# Mutating a minibinder against Kaistia nitrate reductase

The target is nitrate reductase from Kaistia, possibly a single domain of it: MRFLNPFAPREPAVNVEASARIKAWTRVALGLDEAARVLVHELACARPGCPPRETVVLVVPADAPPFRIALHRAMHELTEADLATAWRDRPPVEAD

The starting minibinder: GPEEEYPEENVRARITTYDDDGRIGETVILKKDSPADIERKIDRLAEKFGQEYRKNFAREVWRVLQ

Modelled complex:
């Protein structure tokens, strides 16, 4: 009857491993200490014209406003060079 | 229960969040969801990673959904 498990993520182990790599690459690229948090969000969009997957990396320093980048790739597609390049070229942090 | 699955045709976006310990949350935004429904789903994810970061997270969600 049903062919999909709505409770299972599409690629859970792959994304967990990818998130660990992305966080580690981000910490190295930005020289983050342990007080900063790194969150990784993957957004899968079904709307026409939307990128199929986008990865957002949110950095939350202990004593500064959060900042972020977005990459138009799935988490598992990202490389260390992608993260290093994206962080180097990011727009300035928006103060709020 | 009597609740239906989320057929892909009804899905507007899927958001999965990861922190240092792995996957901490997931939400599915439906095409039928009102803006208020979407805000509530954002709140539920923010409960898992910290409400002080909700505003920045919400901006990214809304940017993607445009």
């Amino acid at each position: 009857m049903r062919f999909l498990n709505p409770f299972a993520p599409r690629e859970p182990a792959v994304n967990v491993e990818a998130s660990a790599r992305i966080k580690a690459w981000t910490r190295v690229a930005l020289g983050l200490d342990e007080a900063a948090r790194v969150l990784v969000h993957e957004l899968a969009c079904a709307r026409p014209g939307c990128p199929p997957r986008e990865t957002v990396v949110l950095v939350v320093p202990a004593d500064a406003p959060p900042f972020r980048i977005a990459l138009h790739r799935a988490m598992h597609e990202l490389t260390e060079a992608d993260l290093a390049t994206a962080w180097r070229d990011r727009p300035p942090v928006e103060a709020d | 229960g009597p609740e239906e699955e989320y057929p892909e045709e009804n899905v507007r976006a899927r958001i999965t969040t990861y922190d240092d310990d792995g996957r901490i949350g997931e939400t599915v935004i439906l095409k039928k969801d009102s803006p208020a429904d979407i805000e509530r789903k954002i709140d539920r994810l923010a409960e898992k990673f910290g409400q002080e970061y909700r505003k920045n997270f919400a901006r990214e969600v809304w940017r993607v959904l445009q």

Every structure and every effect on binding described here is computed, not measured.

## The binder's strands and second helix

The first mutant combines I15K and R23L. I15, on the binder's first strand, rests against target L43, while R23, on the second strand, grazes target V16. Predicted binding is much weaker. K15 keeps the L43 contact and hydrogen-bonds to target H41, and L23 stays peripheral. Placing a charge beside a leucine may cost more than the hydrogen bond repays, though losing R23 could also matter.

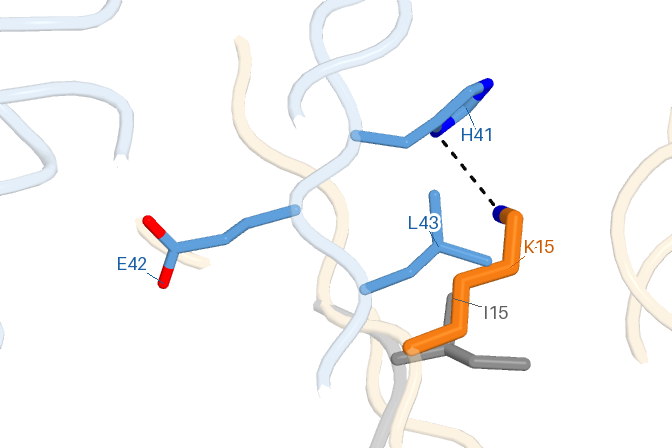
I15K beside target H41, E42 and L43, with the old side chain gray, the new one orange and target residues blue. These views use one predicted model apiece and draw its polar contacts as dashes; only those that persist from model to model count as bonds in the text.

R23V alters the same lightly engaged arginine, and Y53R replaces a second-helix tyrosine lying against target R37 and V60. This mutant ranks lower than the start. V23 still only skims target V16. R53 keeps the tyrosine's partners and adds target L39, but its positive charge sits near that of R37, so repulsion is a plausible cause.

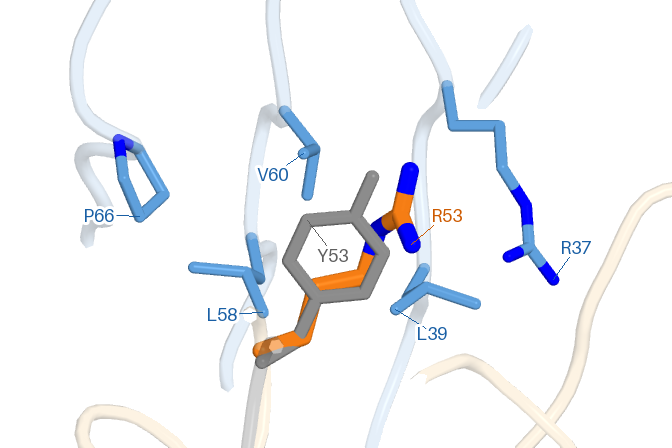
Y53R among target R37, L39, L58, V60 and P66.

A13D and Y18L both fall on the first strand. A13 brushes target A44 and C45, whereas Y18 nestles among target N15, V16, S19, V40 and M75, hydrogen-bonding to N15 and pairing its backbone with V40. The mutant is expected to be a far weaker binder. It cannot be placed reliably on the target, so there are no new contacts to read. Leucine lacks tyrosine's reach and hydroxyl, and aspartate is a poor strand former; either could be responsible.

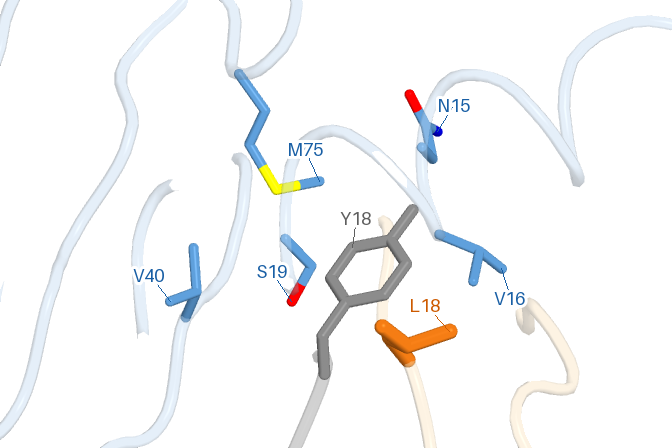
Y18L with target N15, V16, S19, V40 and M75.

Next, R23M accompanies V64K. R23 has only its glancing contact with target V16, while V64, near the end of the second helix, touches target L43 and makes a backbone hydrogen bond to target R47. The pair ranks far lower. M23 meets target A8, and K64 keeps the valine's contacts while adding a salt bridge to target E54. These gains do not explain the drop, although hydrogen bonds to target K23 and R37 and a salt bridge to target D96 disappear elsewhere.

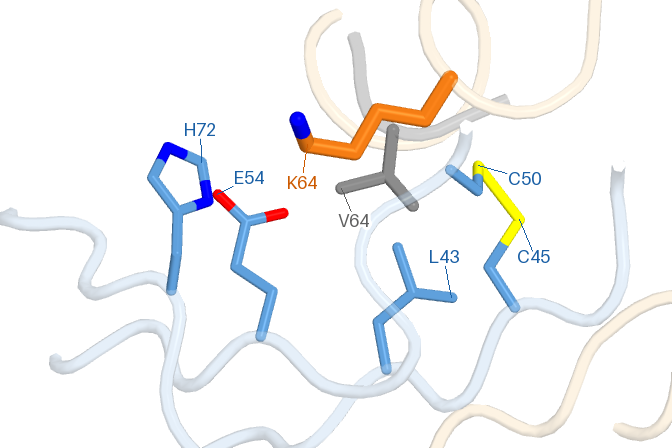
V64K near target L43, C45 and E54.

## The binder's loops and the face of the target's sheet

E5D shortens a loop glutamate that scarcely reaches target R2, and E52Q neutralizes one with no lasting target contact. Predicted binding is stronger, and this mutant becomes the parent sequence, on which further mutations are made. Neither new residue holds a contact with the target, so the interface offers no clear explanation.

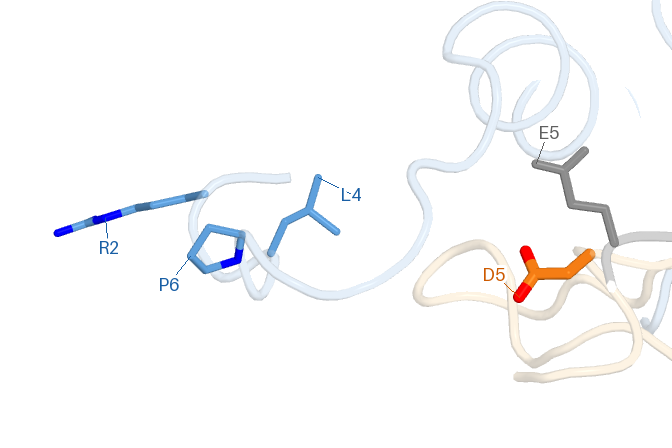
E5D with target R2, L4 and P6.

N56F and F57I change neighbors on the second helix, where N56 touches target L58 and F57 leans on target H41. The mutant ranks higher, and both mutations enter the parent sequence. F56 spans target L58 and P66, I57 largely withdraws from H41, and binder T17 and D19 now meet target L39. A smaller residue at 57 may let the interface settle differently, but its effect cannot be separated from that of F56.

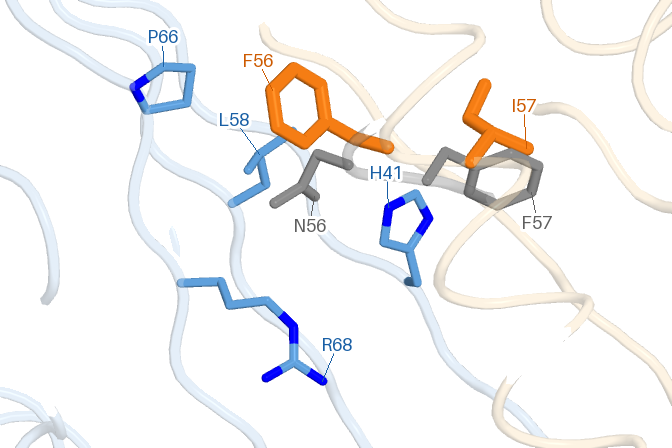
N56F and F57I beside target H41, L58, P66 and R68.

E8W and D19W replace two acids with tryptophans. E8 touches target P6, and D19 touches target L39 while its backbone hydrogen-bonds to target K23. This mutant is expected to be a weaker binder. W8 spreads over target N5, P6 and F7, and W19 keeps the aspartate's contacts. Nearby, however, binder T17, D20 and D21 each lose an interaction, suggesting that the added bulk disturbs the end of the first strand.

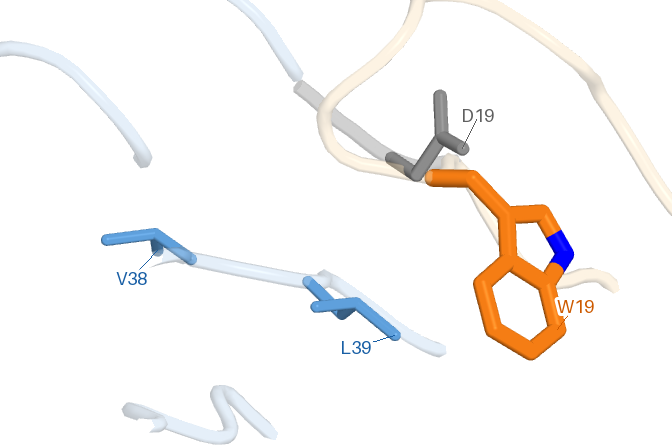
D19W next to target V38 and L39.

T17S trims a threonine that contacts target L39 and hydrogen-bonds to target H41, and Q66Y replaces the terminal residue, which has a backbone hydrogen bond to target R47. Predicted binding is essentially unchanged, and the parent sequence stays. S17 retains the hydrogen bond without the packing, and Y66 only brushes R47. The threonine's methyl group seems dispensable here, perhaps because binder F49 now covers L39.

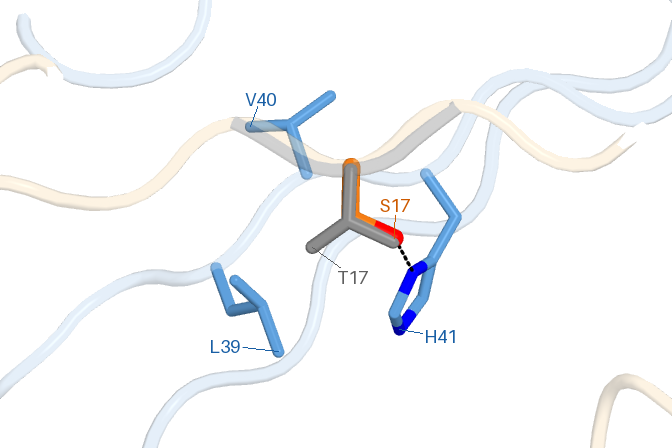
T17S alongside target L39, V40 and H41.

T17Y enlarges that same threonine, while V64W enlarges the valine, which now sits against target L43 and C45. The combination ranks lower. Both aromatic residues keep their predecessors' packing partners, but Y17 loses the hydrogen bond to target H41. Since serine kept that bond and was tolerated, its loss is a reasonable suspect, as is the bulk of W64.

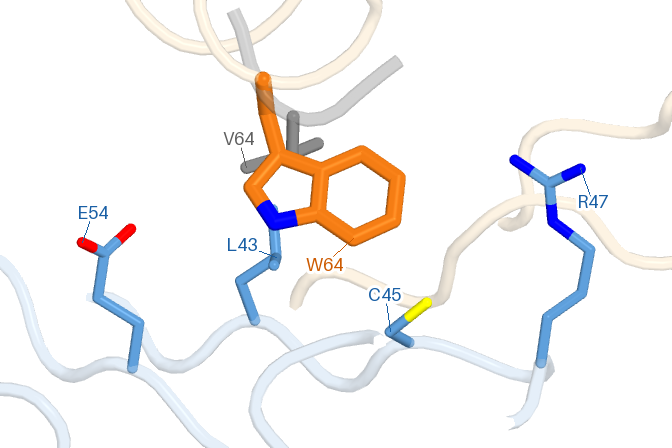
V64W with target L43, C45, R47 and E54.

## Charged residues around the interface

I57Y restores a ring where isoleucine hardly reaches target H41, and V64E puts an acid in place of the valine against target L43 and C45. Predicted binding is far weaker. Y57 lies against H41, while E64 loses C45 and approaches target E54. Repulsion between these glutamates is a likely contributor, though the tyrosine may share the blame.

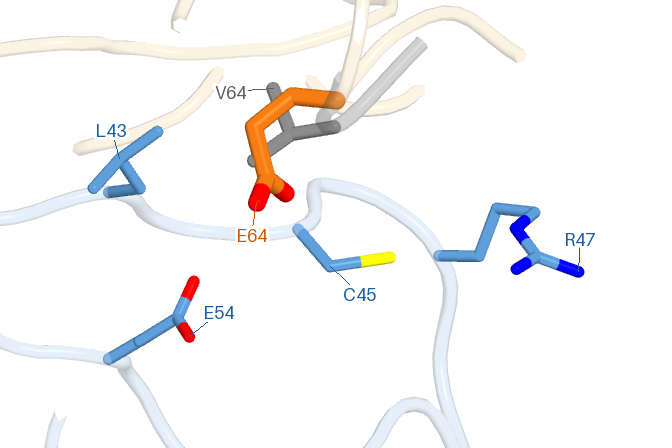
V64E beside target L43, C45, R47 and E54.

E26K and E60R reverse two charges. E26 just grazes target P9, but E60 rests on target V56 and forms a salt bridge with target R68. The mutant ranks much lower. The binder shifts on the target: K26 has no stable partner, R60 turns to target E54, A70 and D96, and contacts with target F7 are lost. An arginine probably cannot occupy the place beside R68 that suited glutamate.

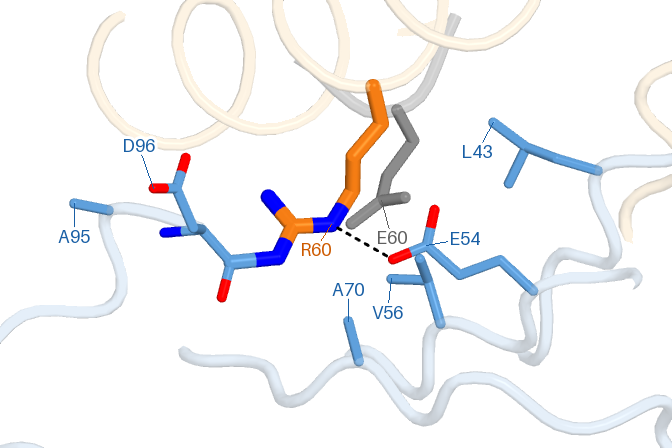
E60R, with the old binder laid onto the new pose, near target E54, V56, A70 and D96.

D21W, which replaces a loop aspartate salt-bridged to target R37, is paired with V64E at the contact with target L43 and C45. The result is expected to be a much weaker binder. W21 touches R37 but cannot pair with its charge. E64 again sits near target E54, and binder R63 loses its salt bridge to that residue. Two large drops sharing V64E strengthen the case against an acid here, although neither isolates it.

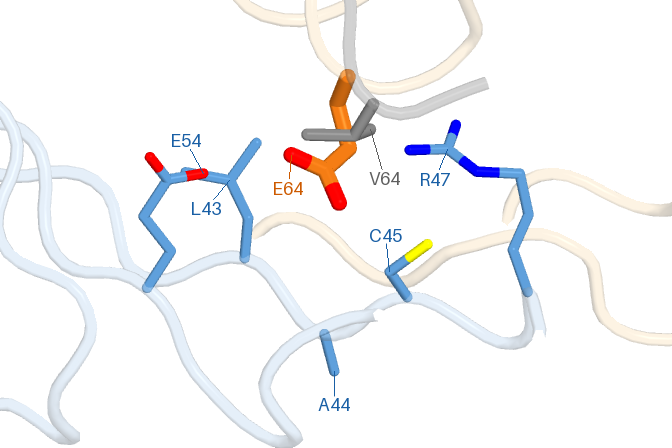
V64E among target L43, A44, C45, R47 and E54.

R14I and D20K lie toward opposite ends of the first strand. R14 runs along target F7, A8 and P9, hydrogen-bonding to the F7 backbone. D20 forms salt bridges with target R27 and R37 and a hydrogen bond to the target V38 backbone. Predicted binding weakens sharply. I14 keeps its backbone pairing with target A44 and touches F7, but loses the hydrogen bond there. K20 gives up all the aspartate's contacts and merely skims target K23, probably because lysine is unwelcome between two arginines.

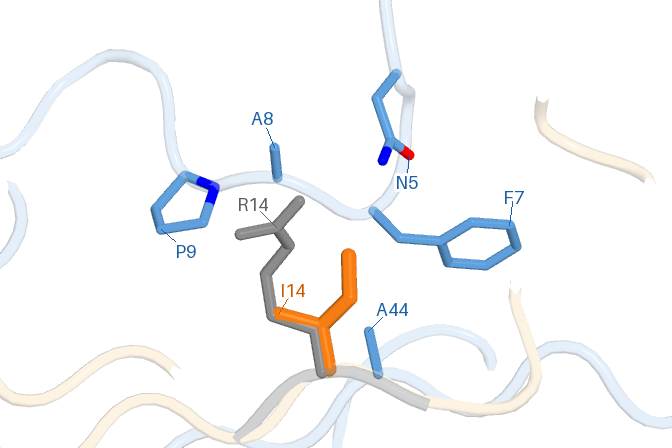
R14I with target N5, F7, A8, P9 and A44.

E8M changes the loop residue on target P6, and R63Y replaces an arginine that pairs with target E54 while lying near target R68. This mutant ranks far below the parent sequence. M8 adds a contact with target F7, but Y63 makes only faint contacts with target L43, R47, P51 and E54. Losing the salt bridge may outweigh any relief from repulsion by R68, though a cost from replacing E8 remains possible.

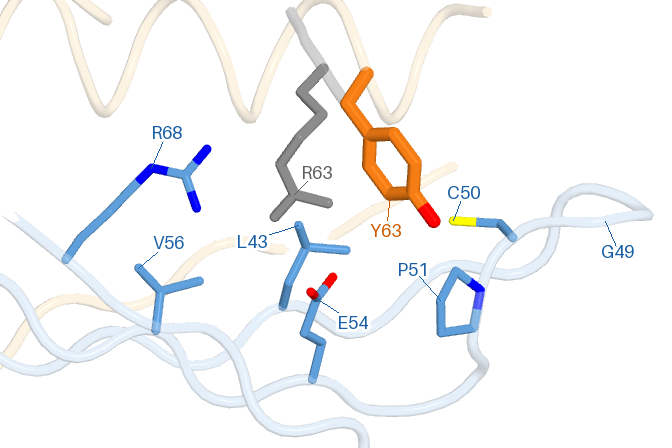
R63Y near target L43, P51, E54 and R68.

## Around target H41 and L43

I15M alters the isoleucine on target L43, and F56N returns the phenylalanine on target L58 and P66 to asparagine. The mutant is expected to be a stronger binder and becomes the parent sequence. M15 reaches both H41 and L43 of the target, while N56 keeps L58 and hydrogen-bonds to H41. Flexible, uncharged methionine may fit this surface better, and the new hydrogen bond may also help. A ring at 56 is evidently not required.

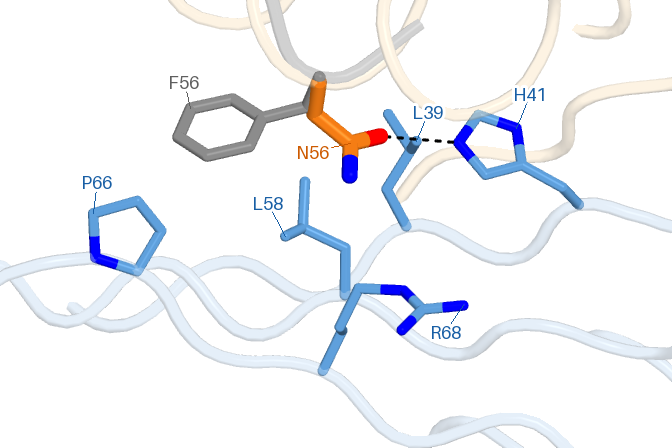
F56N beside target H41, L58 and P66.

K32R changes a loop residue with no regular target partner, and V64K again replaces the valine on target L43. The mutant ranks about level with the parent sequence, so neither mutation is kept. R32 remains unengaged, while K64 touches target L43 and C45 and forms a salt bridge with target E54. Lysine can therefore be accommodated, which suggests that its earlier large drop involved R23M or the different parent sequence.

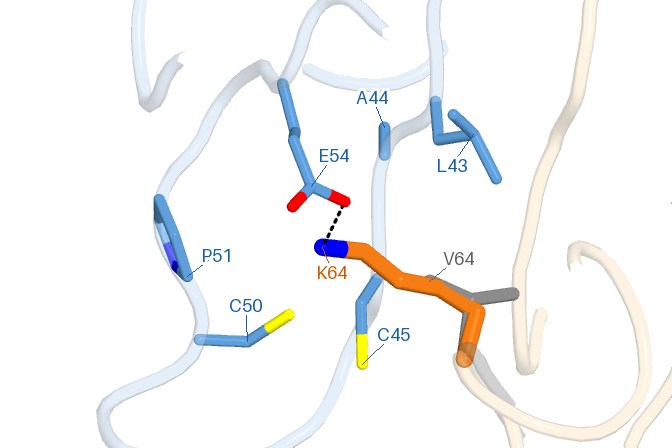
V64K with target L43, C45 and E54.

M15Y puts a ring in place of the methionine on target H41 and L43, and E60N replaces the glutamate that touches target V56 and pairs with target R68. Predicted binding is much weaker. Both new residues keep the same neighbors, but N60 offers R68 only a hydrogen bond instead of a salt bridge. The lost charge is a likely cause, and the rigid tyrosine may also fit less well than methionine.

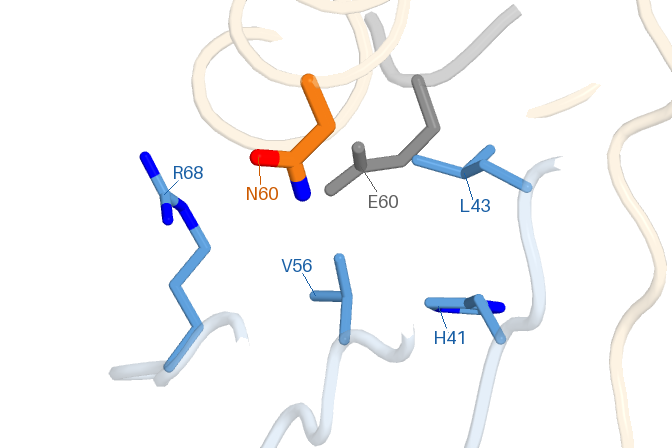
E60N among target H41, L43, V56 and R68.

## The whole interface

The best design carries E5D, I15M, E52Q and F57I, and ranks far higher than the start: GPEEDYPEENVRARMTTYDDDGRIGETVILKKDSPADIERKIDRLAEKFGQQYRKNIAREVWRVLQ

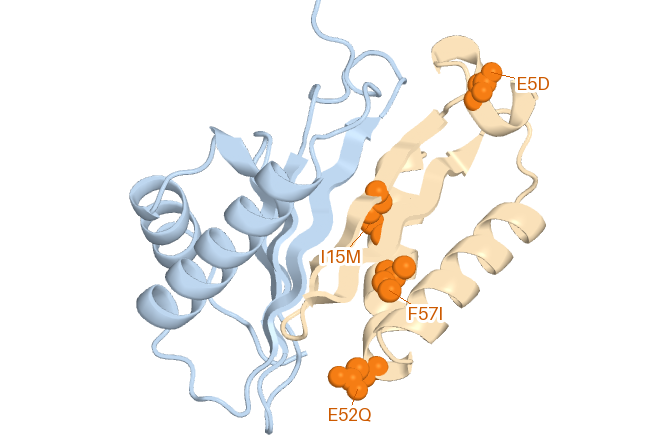
The final complex, with the target pale blue, the binder pale orange and side chains that differ from the start as orange spheres.

The predictions favor a binder whose first strand extends the target's sheet. In the confidently modelled final interface, the backbones of binder R12, R14, T16 and Y18 pair with target A46, A44, E42 and V40. Along this strand, the preferred side chains are arginine at 14 to reach the target's F7 loop, an aliphatic residue such as methionine at 15, a small hydroxyl-bearing residue at 17 for target H41, and tyrosine at 18 among target N15, S19, V40 and M75. Just beyond, an acid at 20 faces target R27.

On the second helix, the predictions favor tyrosine at 53 over target L39, L58 and V60, asparagine at 56 beside target H41, glutamate at 60 for target R68, and arginine at 63 for target E54. Valine suffices at 64, where lysine is tolerated in one setting.

They disfavor an acid at 64, positive charge at 20, 53 or 60, lysine or tyrosine at 15, and large rings at 17, 19 or 64. Every mutant that replaces E8 or R23 also ranks lower. Because the mutations all come in pairs, each of these preferences is an inference, best supported where different mutants agree, as they do on keeping an acid at 60 and avoiding one at 64.